Biochemist: The target is the bacterial putative septation protein SpoVG: MKITDVKVFLRESNQLKAFVNIVIDDAFIIRNIKVIEGENGLFIAMPSRRLSSGEYRDIAHPINTETRNYIEQTIIEKYKEVLKEALDAAESSEEAKHSYDEEE

The starting nanobody is: QVQLQESGGGLVQAGGSLRLSCAASGHKVSTSATGWFRQAPGKEREFVGAIYGSVDITSYADSVKDRFTISRDNAKNTVYLEMNNLKPEDTAVYYCAARKRPRFNVRRVSRYNYWGQGTQVTVSS

Backbone model:
């Protein structure tokens, strides 16, 4: 299988760094993958639902190590690329039109 | 309390190199943005570059791109500014700055909460 598109939606958060959608073989989409900052760096979490027990179960996930590594590496590399673009596009002007930093 | 201290400034001839250090305490440099700014006499403080997050993504002002490099040493809780091919127009007081919240507007002076005291860099012709 081949990831044919990756869309990253950045978050300004200490732990949840992004939501991600991936397209597989130009034919199948997985939404709500998360990029999360853990103690040992970034990892991905697959979309999940909460069971009546309170436990979470993934609704889409890789079933072998090779596929798990491929999905994770592909997503994290795209996350870095999108983050770089966001940092480079940040305005240096002190007159901001849209201020999402009001809680600073 | 976050505290920042710059070091490594000095006098250098044009074409030369310097490495500035920003030692931090009271927060981890790996979890947010650390920015470098500079102020020449009679001018406003301007953005030089920043390093963001645990993945060490950097961004630079166009005037210093490809000449300046920002890096980080997490064990020493220190951020570096390596300046190469220095020009007289790089003469300024250089400041490091930090913020605790992980915001993408790394280029704006007003968005940084904590500042070092500055270190002078003088580039002679």
């Amino acid at each position: 299988m081949k990831i044919t598109d990756v869309k990253v939606f950045l978050r300004e958060s200490n732990q949840l760094k992004a939501f991600v959608n991936i397209v597989i073989d130009d034919a199948f989409i997985i939404r709500n993958i998360k990029v999360i900052e853990g103690e040992n760096g970034l990892f991905i979490a697959m979309p999940s639902r909460r069971l009546s027990s309170g436990e979470y179960r993934d609704i889409a996930h890789p079933i072998n190590t090779e596929t798990r590594n491929y999905i994770e590496q592909t997503i994290i590399e795209k996350y870095k690329e999108v983050l770089k673009e966001a940092l480079d596009a940040a305005e240096s002007s002190e007159e901001a039109k849209h201020s999402y930093d009001e809680e600073e | 309390q976050v505290q920042l201290q710059e070091s490594g400034g000095g006098l250098v001839q044009a074409g030369g190199s310097l490495r500035l250090s920003c030692a931090a305490s009271g927060h981890k440099v790996s979890t947010s943005a650390t920015g470098w700014f500079r102020q020449a006499p009679g001018k406003e403080r301007e953005f030089v570059g920043a390093i963001y997050g645990s993945v060490d993504i950097t961004s630079y002002a166009d005037s210093v791109k490809d000449r300046f490099t920002i890096s980080r040493d997490n064990a020493k809780n220190t951020v570096y500014l390596e300046m190469n091919n220095l020009k007289p127009e790089d003469t300024a007081v250089y400041y490091c700055a930090a913020r605790k919240r992980p915001r993408f507007n790394v280029r704006r002076v007003s968005r940084y909460n904590y500042w070092g005291q500055g270190t002078q860099v003088t580039v002679s012709s």

Structural biologist: All structures and binding outcomes here are computed predictions, not experimental measurements.

Biochemist: Numbering each chain sequentially, are the binder's CDR3 substitutions arginine 103 to serine and asparagine 105 to glutamine tolerated?

Structural biologist: Yes, and predicted affinity even improves, so both carry forward. Ser103 gives up arginine's salt bridge to the target's Glu12, while Gln105 only brushes the target's Ala90 and Glu91. That salt bridge seems dispensable, but the contacts don't explain the gain.

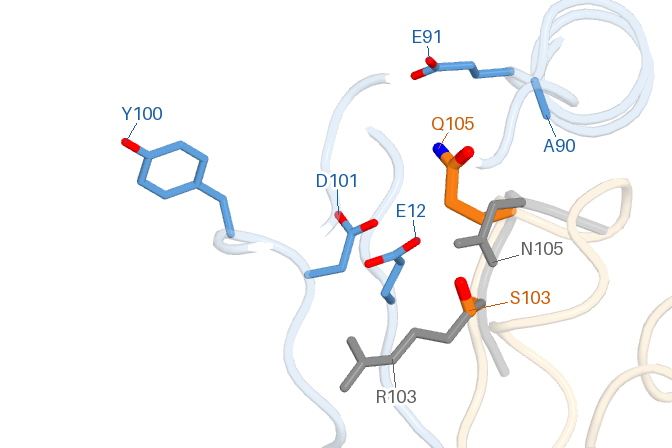
Arginine 103 to serine and asparagine 105 to glutamine near the target's Glu12, Ala90 and Glu91, with old side chains gray, new ones orange and target residues blue. Dashes in these pictures mark polar contacts in a single prediction; some don't hold up in repeat predictions, and the text doesn't count them.

Biochemist: Serine 59 to arginine with serine 110 to glycine: good idea or bad?

Structural biologist: Bad; predicted binding drops sharply, and no reliable pose emerges. Ser59 in CDR2 hydrogen-bonds to the target's Asp88, and Ser110 in CDR3 to its Glu94. Arginine may be too bulky against the helix, and glycine lacks a hydroxyl.

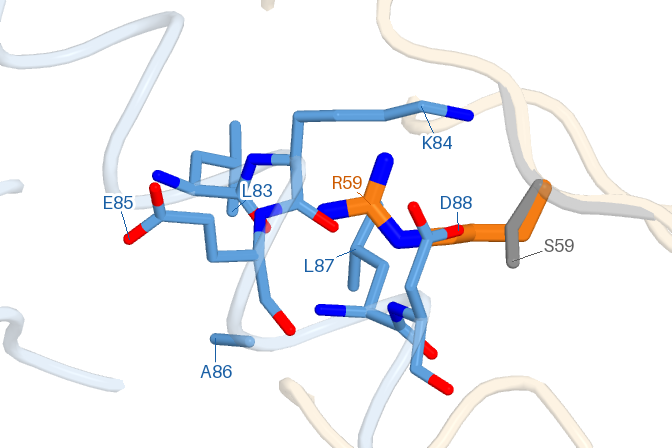
Serine 59 to arginine, laid onto the earlier pose, near the target's Leu87 and Asp88.

Biochemist: Do valine 55 to threonine, isoleucine 57 to valine and valine 109 to proline bind tighter or looser than the best design so far?

Structural biologist: Tighter, in the prediction, and all three stay. In CDR2, Thr55 touches the target's Leu42 and Lys80 more lightly, while Val57 keeps its Lys80, Leu83 and Lys84 but loses Leu87. Proline, lacking an amide hydrogen, drops the backbone bond to the target's Glu94. Fewer contacts don't explain an improvement, though proline might stiffen CDR3.

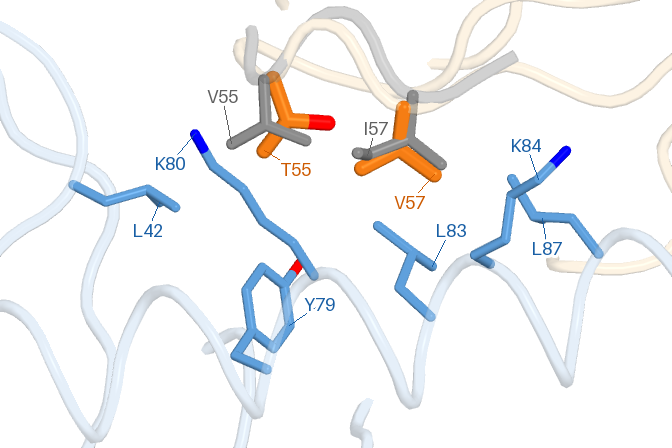
Isoleucine 57 to valine and valine 55 to threonine beside the target's Leu42, Lys80, Leu83 and Lys84.

Biochemist: Are valine 57 to phenylalanine, proline 109 to glutamine and arginine 111 to histidine tolerated?

Structural biologist: No, predicted affinity falls steeply, and the pose is uncertain. The binder's Pro109 and Arg111 have little target contact to lose. Val57 lies against the target's helix, so I suspect a ring crowds it.

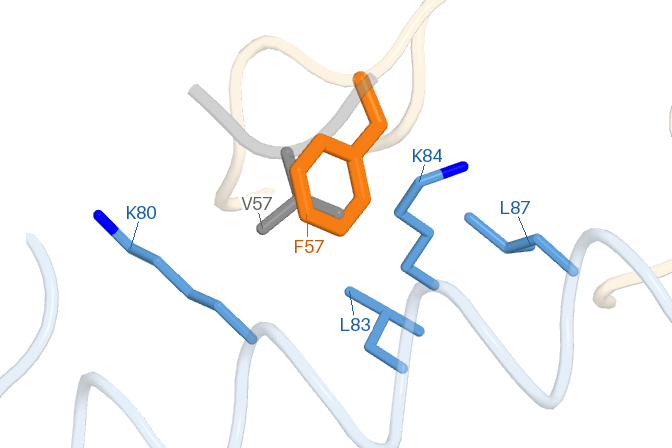
Valine 57 to phenylalanine near the target's Lys80, Leu83, Lys84 and Leu87.

Biochemist: Are proline 102 to phenylalanine, valine 106 to leucine and arginine 111 to isoleucine a good idea?

Structural biologist: No, modelled binding is far weaker. Phe102 reaches the target's Leu83, while the binder's Tyr52 loses both Leu83 and Leu87, perhaps displaced from this hydrophobic patch. Leu106 keeps valine's contact with the target's Leu87, and Ile111 makes no lasting contact.

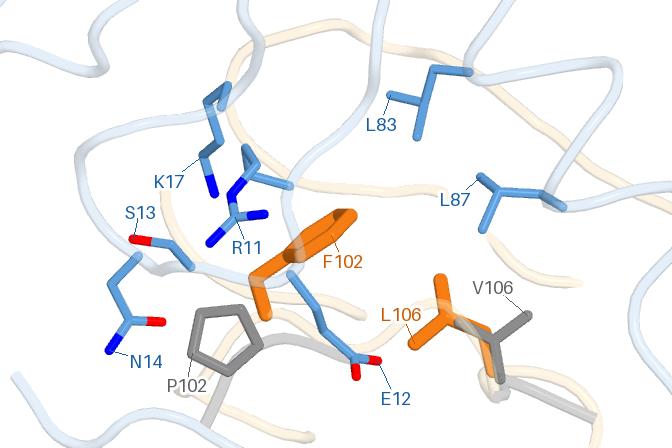
Proline 102 to phenylalanine and valine 106 to leucine near the target's Glu12, Asn14, Leu83 and Leu87.

Biochemist: Tighter or looser with alanine 33 to asparagine and serine 54 to glycine?

Structural biologist: Predicted tighter, making this the best design so far. Position 33 in CDR1 has no steady target contact either way. Gly54 loses serine's hydrogen bond to the target's Glu37, but the binder's Gly53 gains a backbone bond to the target's Lys17. Glycine may let CDR2 settle against the strands.

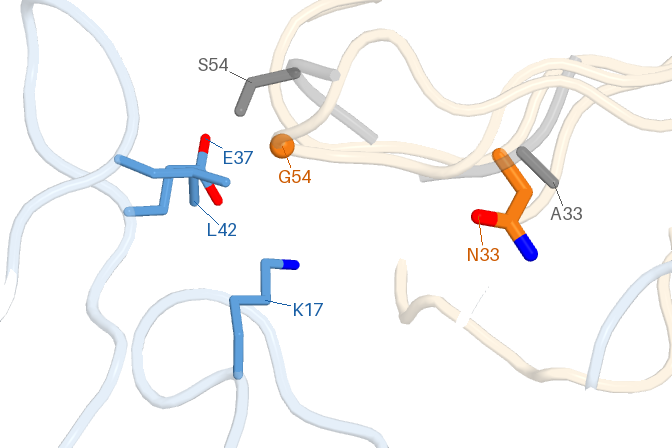
Serine 54 to glycine and alanine 33 to asparagine, with the target's Lys17, Glu37 and Leu42.

Biochemist: Are threonine 31 to serine and proline 109 to valine tolerated?

Structural biologist: Yes, with predicted affinity about unchanged, so neither is adopted. Ser31 turns a glancing contact with the target's Glu37 into a hydrogen bond, and Val109 regains the backbone bond to its Glu94. Such bonds may merely replace bonds to water.

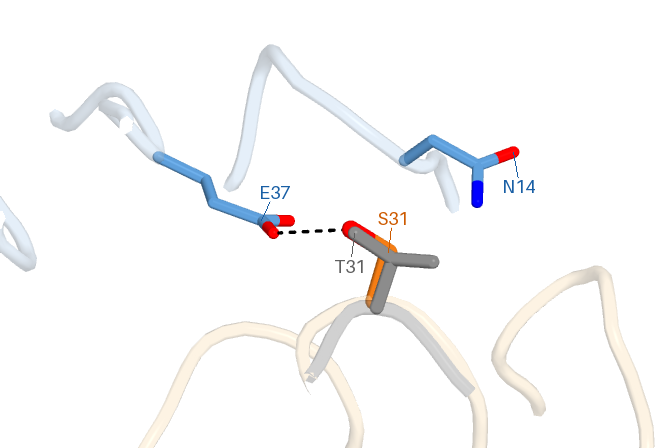
Threonine 31 to serine near the target's Asn14 and Glu37.

Biochemist: Tyrosine 52 to leucine with glycine 54 to glutamate: good or bad?

Structural biologist: Bad; computed binding drops a long way. Leu52 still meets the target's Leu83 and Leu87. Glu54 forms a salt bridge with the target's Lys17 but sits near its Glu37, and the binder's Gly53 loses its backbone bond. Repulsion between the glutamates may outweigh the bridge.

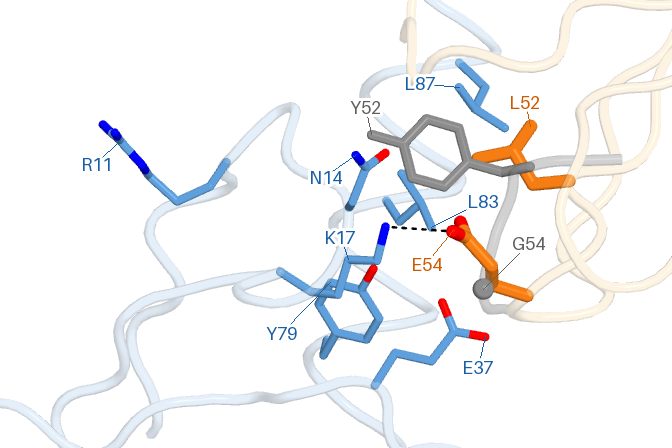
Tyrosine 52 to leucine and glycine 54 to glutamate near the target's Lys17, Glu37, Leu83 and Leu87.

Biochemist: Do threonine 55 to isoleucine and arginine 101 to glutamate tighten or loosen binding?

Structural biologist: They're predicted to loosen it. Ile55 adds the target's Lys17, Lys80 and Leu83 to threonine's Leu42 and Tyr79, yet the binder's Gly53 and Ser103 lose their hydrogen bonds. The extra bulk may shift CDR2. Glu101 also loses arginine's light contact with the target's Glu12 and Asn14.

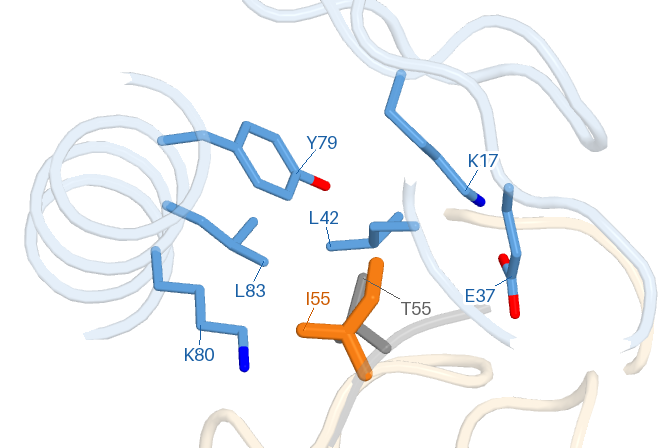
Threonine 55 to isoleucine among the target's Lys17, Leu42, Tyr79, Lys80 and Leu83.

Biochemist: Does the binder tolerate tyrosine 52 to arginine, aspartate 56 to glutamate and valine 57 to isoleucine?

Structural biologist: No, the predicted loss is large, with no trustworthy pose. Earlier designs accommodate Ile57, and Glu56 retains the charge that pairs with the target's Lys80. My suspect is Arg52, which puts a charge where tyrosine covers two target leucines.

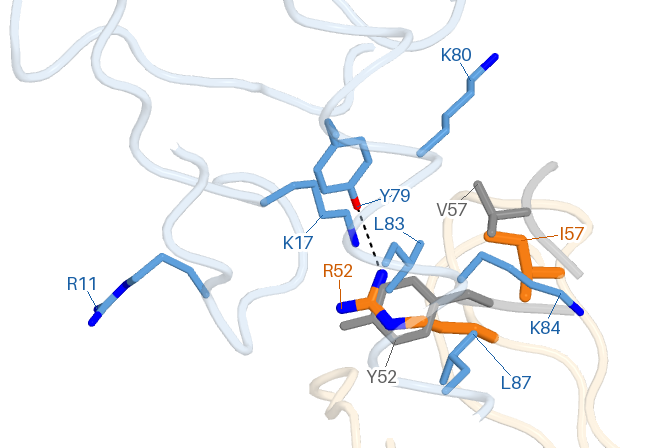
Tyrosine 52 to arginine and valine 57 to isoleucine near the target's Lys80, Leu83 and Leu87.

Biochemist: Good or bad: aspartate 56 to isoleucine, serine 103 to phenylalanine and serine 110 to threonine?

Structural biologist: Bad; expected binding is much weaker. Each removes a polar link to the target: the salt bridge to Lys80, the hydrogen bond Ser103 now makes to Glu12, and the bonds to Glu94. Hydrophobic replacements can't pair with charges, and threonine's extra methyl may misalign its hydroxyl.

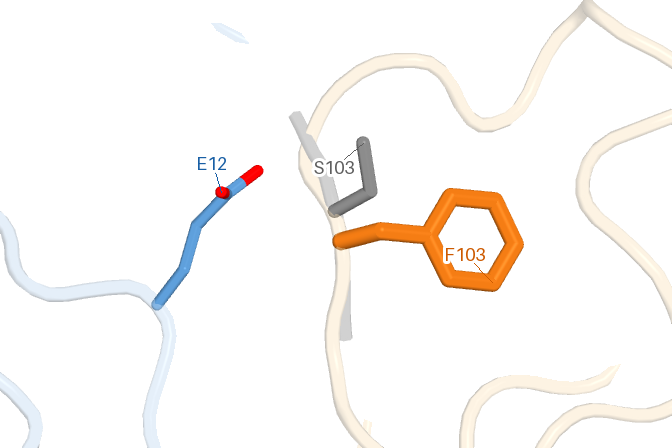
Serine 103 to phenylalanine beside the target's Glu12.

Biochemist: Is the candidate with threonine 31 to asparagine and tyrosine 52 to tryptophan tighter or looser?

Structural biologist: Far looser, as modelled. Asn31 only grazes the target's Asn14. Trp52 keeps the target's Leu83 and Leu87, but the binder's bonds from Gly53 and Ser103 disappear. The larger ring may nudge both loops.

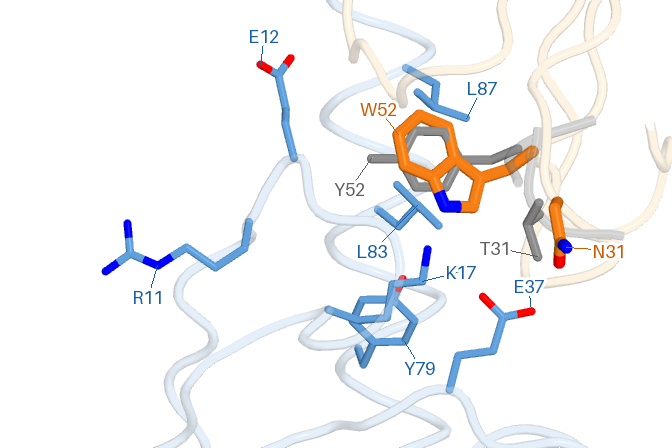
Tyrosine 52 to tryptophan and threonine 31 to asparagine, with the target's Lys17, Glu37, Leu83 and Leu87.

Biochemist: Are threonine 58 to valine and phenylalanine 104 to tyrosine tolerated?

Structural biologist: No, predicted affinity declines. Val58 preserves the backbone bond to the target's Lys84. Tyr104 keeps phenylalanine's contacts with the target's Leu10, Glu12, Leu83 and Leu87 and adds a bond to its Arg11 backbone, but the binder's Ser103 lets go of Glu12. A hydroxyl may fit poorly among those leucines.

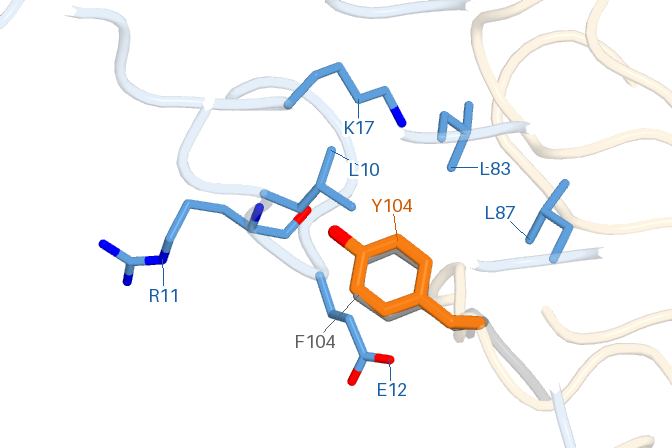
Phenylalanine 104 to tyrosine among the target's Leu10, Arg11, Glu12, Leu83 and Leu87.

Biochemist: Is glutamine 105 to isoleucine with serine 110 to tyrosine a good idea?

Structural biologist: No, computed binding drops. Ile105 loses glutamine's faint contacts, and Tyr110 loses serine's bonds to the target's Glu94. The binder's Arg107 also loses contacts with the target's Leu87, Asp88 and Ala90, suggesting this stretch of CDR3 shifts.

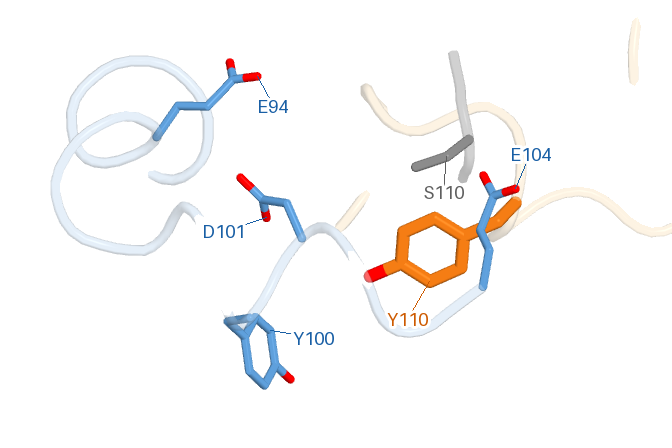
Serine 110 to tyrosine near the target's Glu94 and Asp101.

Biochemist: Tighter or looser with phenylalanine 104 to tyrosine and glutamine 105 to histidine?

Structural biologist: Much looser, by prediction. Tyr104 again bonds to the target's Arg11 backbone while the binder's Ser103 loses its bond, and His105 just skims the target's Ala90. Two setbacks cast suspicion on Tyr104, though it never appears alone.

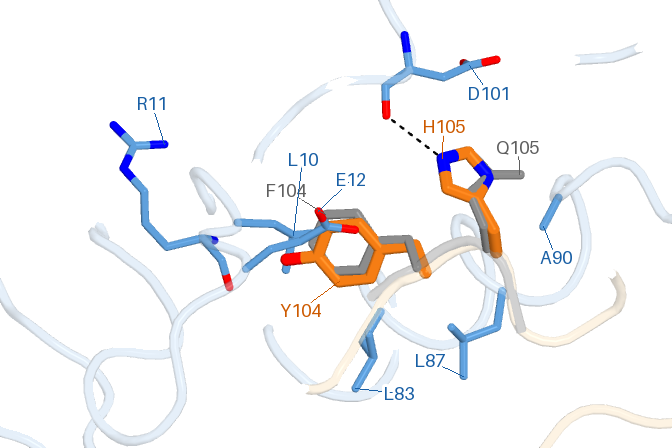
Phenylalanine 104 to tyrosine and glutamine 105 to histidine near the target's Arg11, Glu12 and Ala90.

Biochemist: Are tyrosine 52 to phenylalanine and glycine 54 to serine tolerated?

Structural biologist: No, predicted affinity falls heavily. Phe52 retains both target leucines, and Ser54 regains its bond to the target's Glu37. But the binder's Gly53 loses the target's Lys17, and Thr55 loses Leu42 and Tyr79. A side chain at 54 may hold CDR2 away, though tyrosine's missing hydroxyl could also matter.

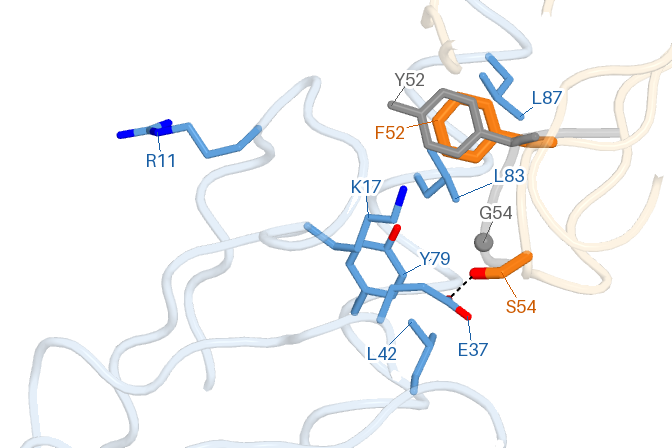
Tyrosine 52 to phenylalanine and glycine 54 to serine near the target's Lys17, Glu37, Leu83 and Leu87.

Biochemist: Which design is best overall?

Structural biologist: The sixth candidate, predicted to bind far better than the start, with a confident interface. It carries Asn33, Gly54, Thr55, Val57, Ser103, Gln105 and Pro109: QVQLQESGGGLVQAGGSLRLSCAASGHKVSTSNTGWFRQAPGKEREFVGAIYGGTDVTSYADSVKDRFTISRDNAKNTVYLEMNNLKPEDTAVYYCAARKRPSFQVRRPSRYNYWGQGTQVTVSS

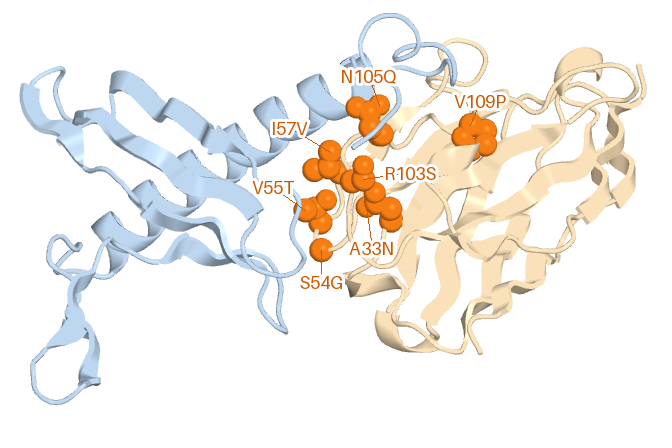
The final complex, with the target pale blue, the binder pale orange and side chains that differ from the start as orange spheres.

Biochemist: What does this target want from a binder?

Structural biologist: The predictions favor covering its Leu83 and Leu87 with the binder's Tyr52 and Phe104, supported by Val57 and Val106. They favor a compact CDR2, with glycine at 54, threonine at 55 and backbone bonds to the target's Lys17 and Lys84. Around that core, the target's charges take matching partners: binder Asp56 for Lys80, Arg107 and Ser59 for Asp88, Ser103 for Glu12, and Ser110 for Glu94.

Since substitutions always come in groups, individual preferences remain inferences. Still, the predictions argue against replacing the binder's Tyr52 or Phe104, adding bulk at 54, 55, 57 or 102, placing an acid beside the target's Glu37, or giving up the serines at 59 and 110. Extra contacts often fail to help when neighboring residues lose theirs.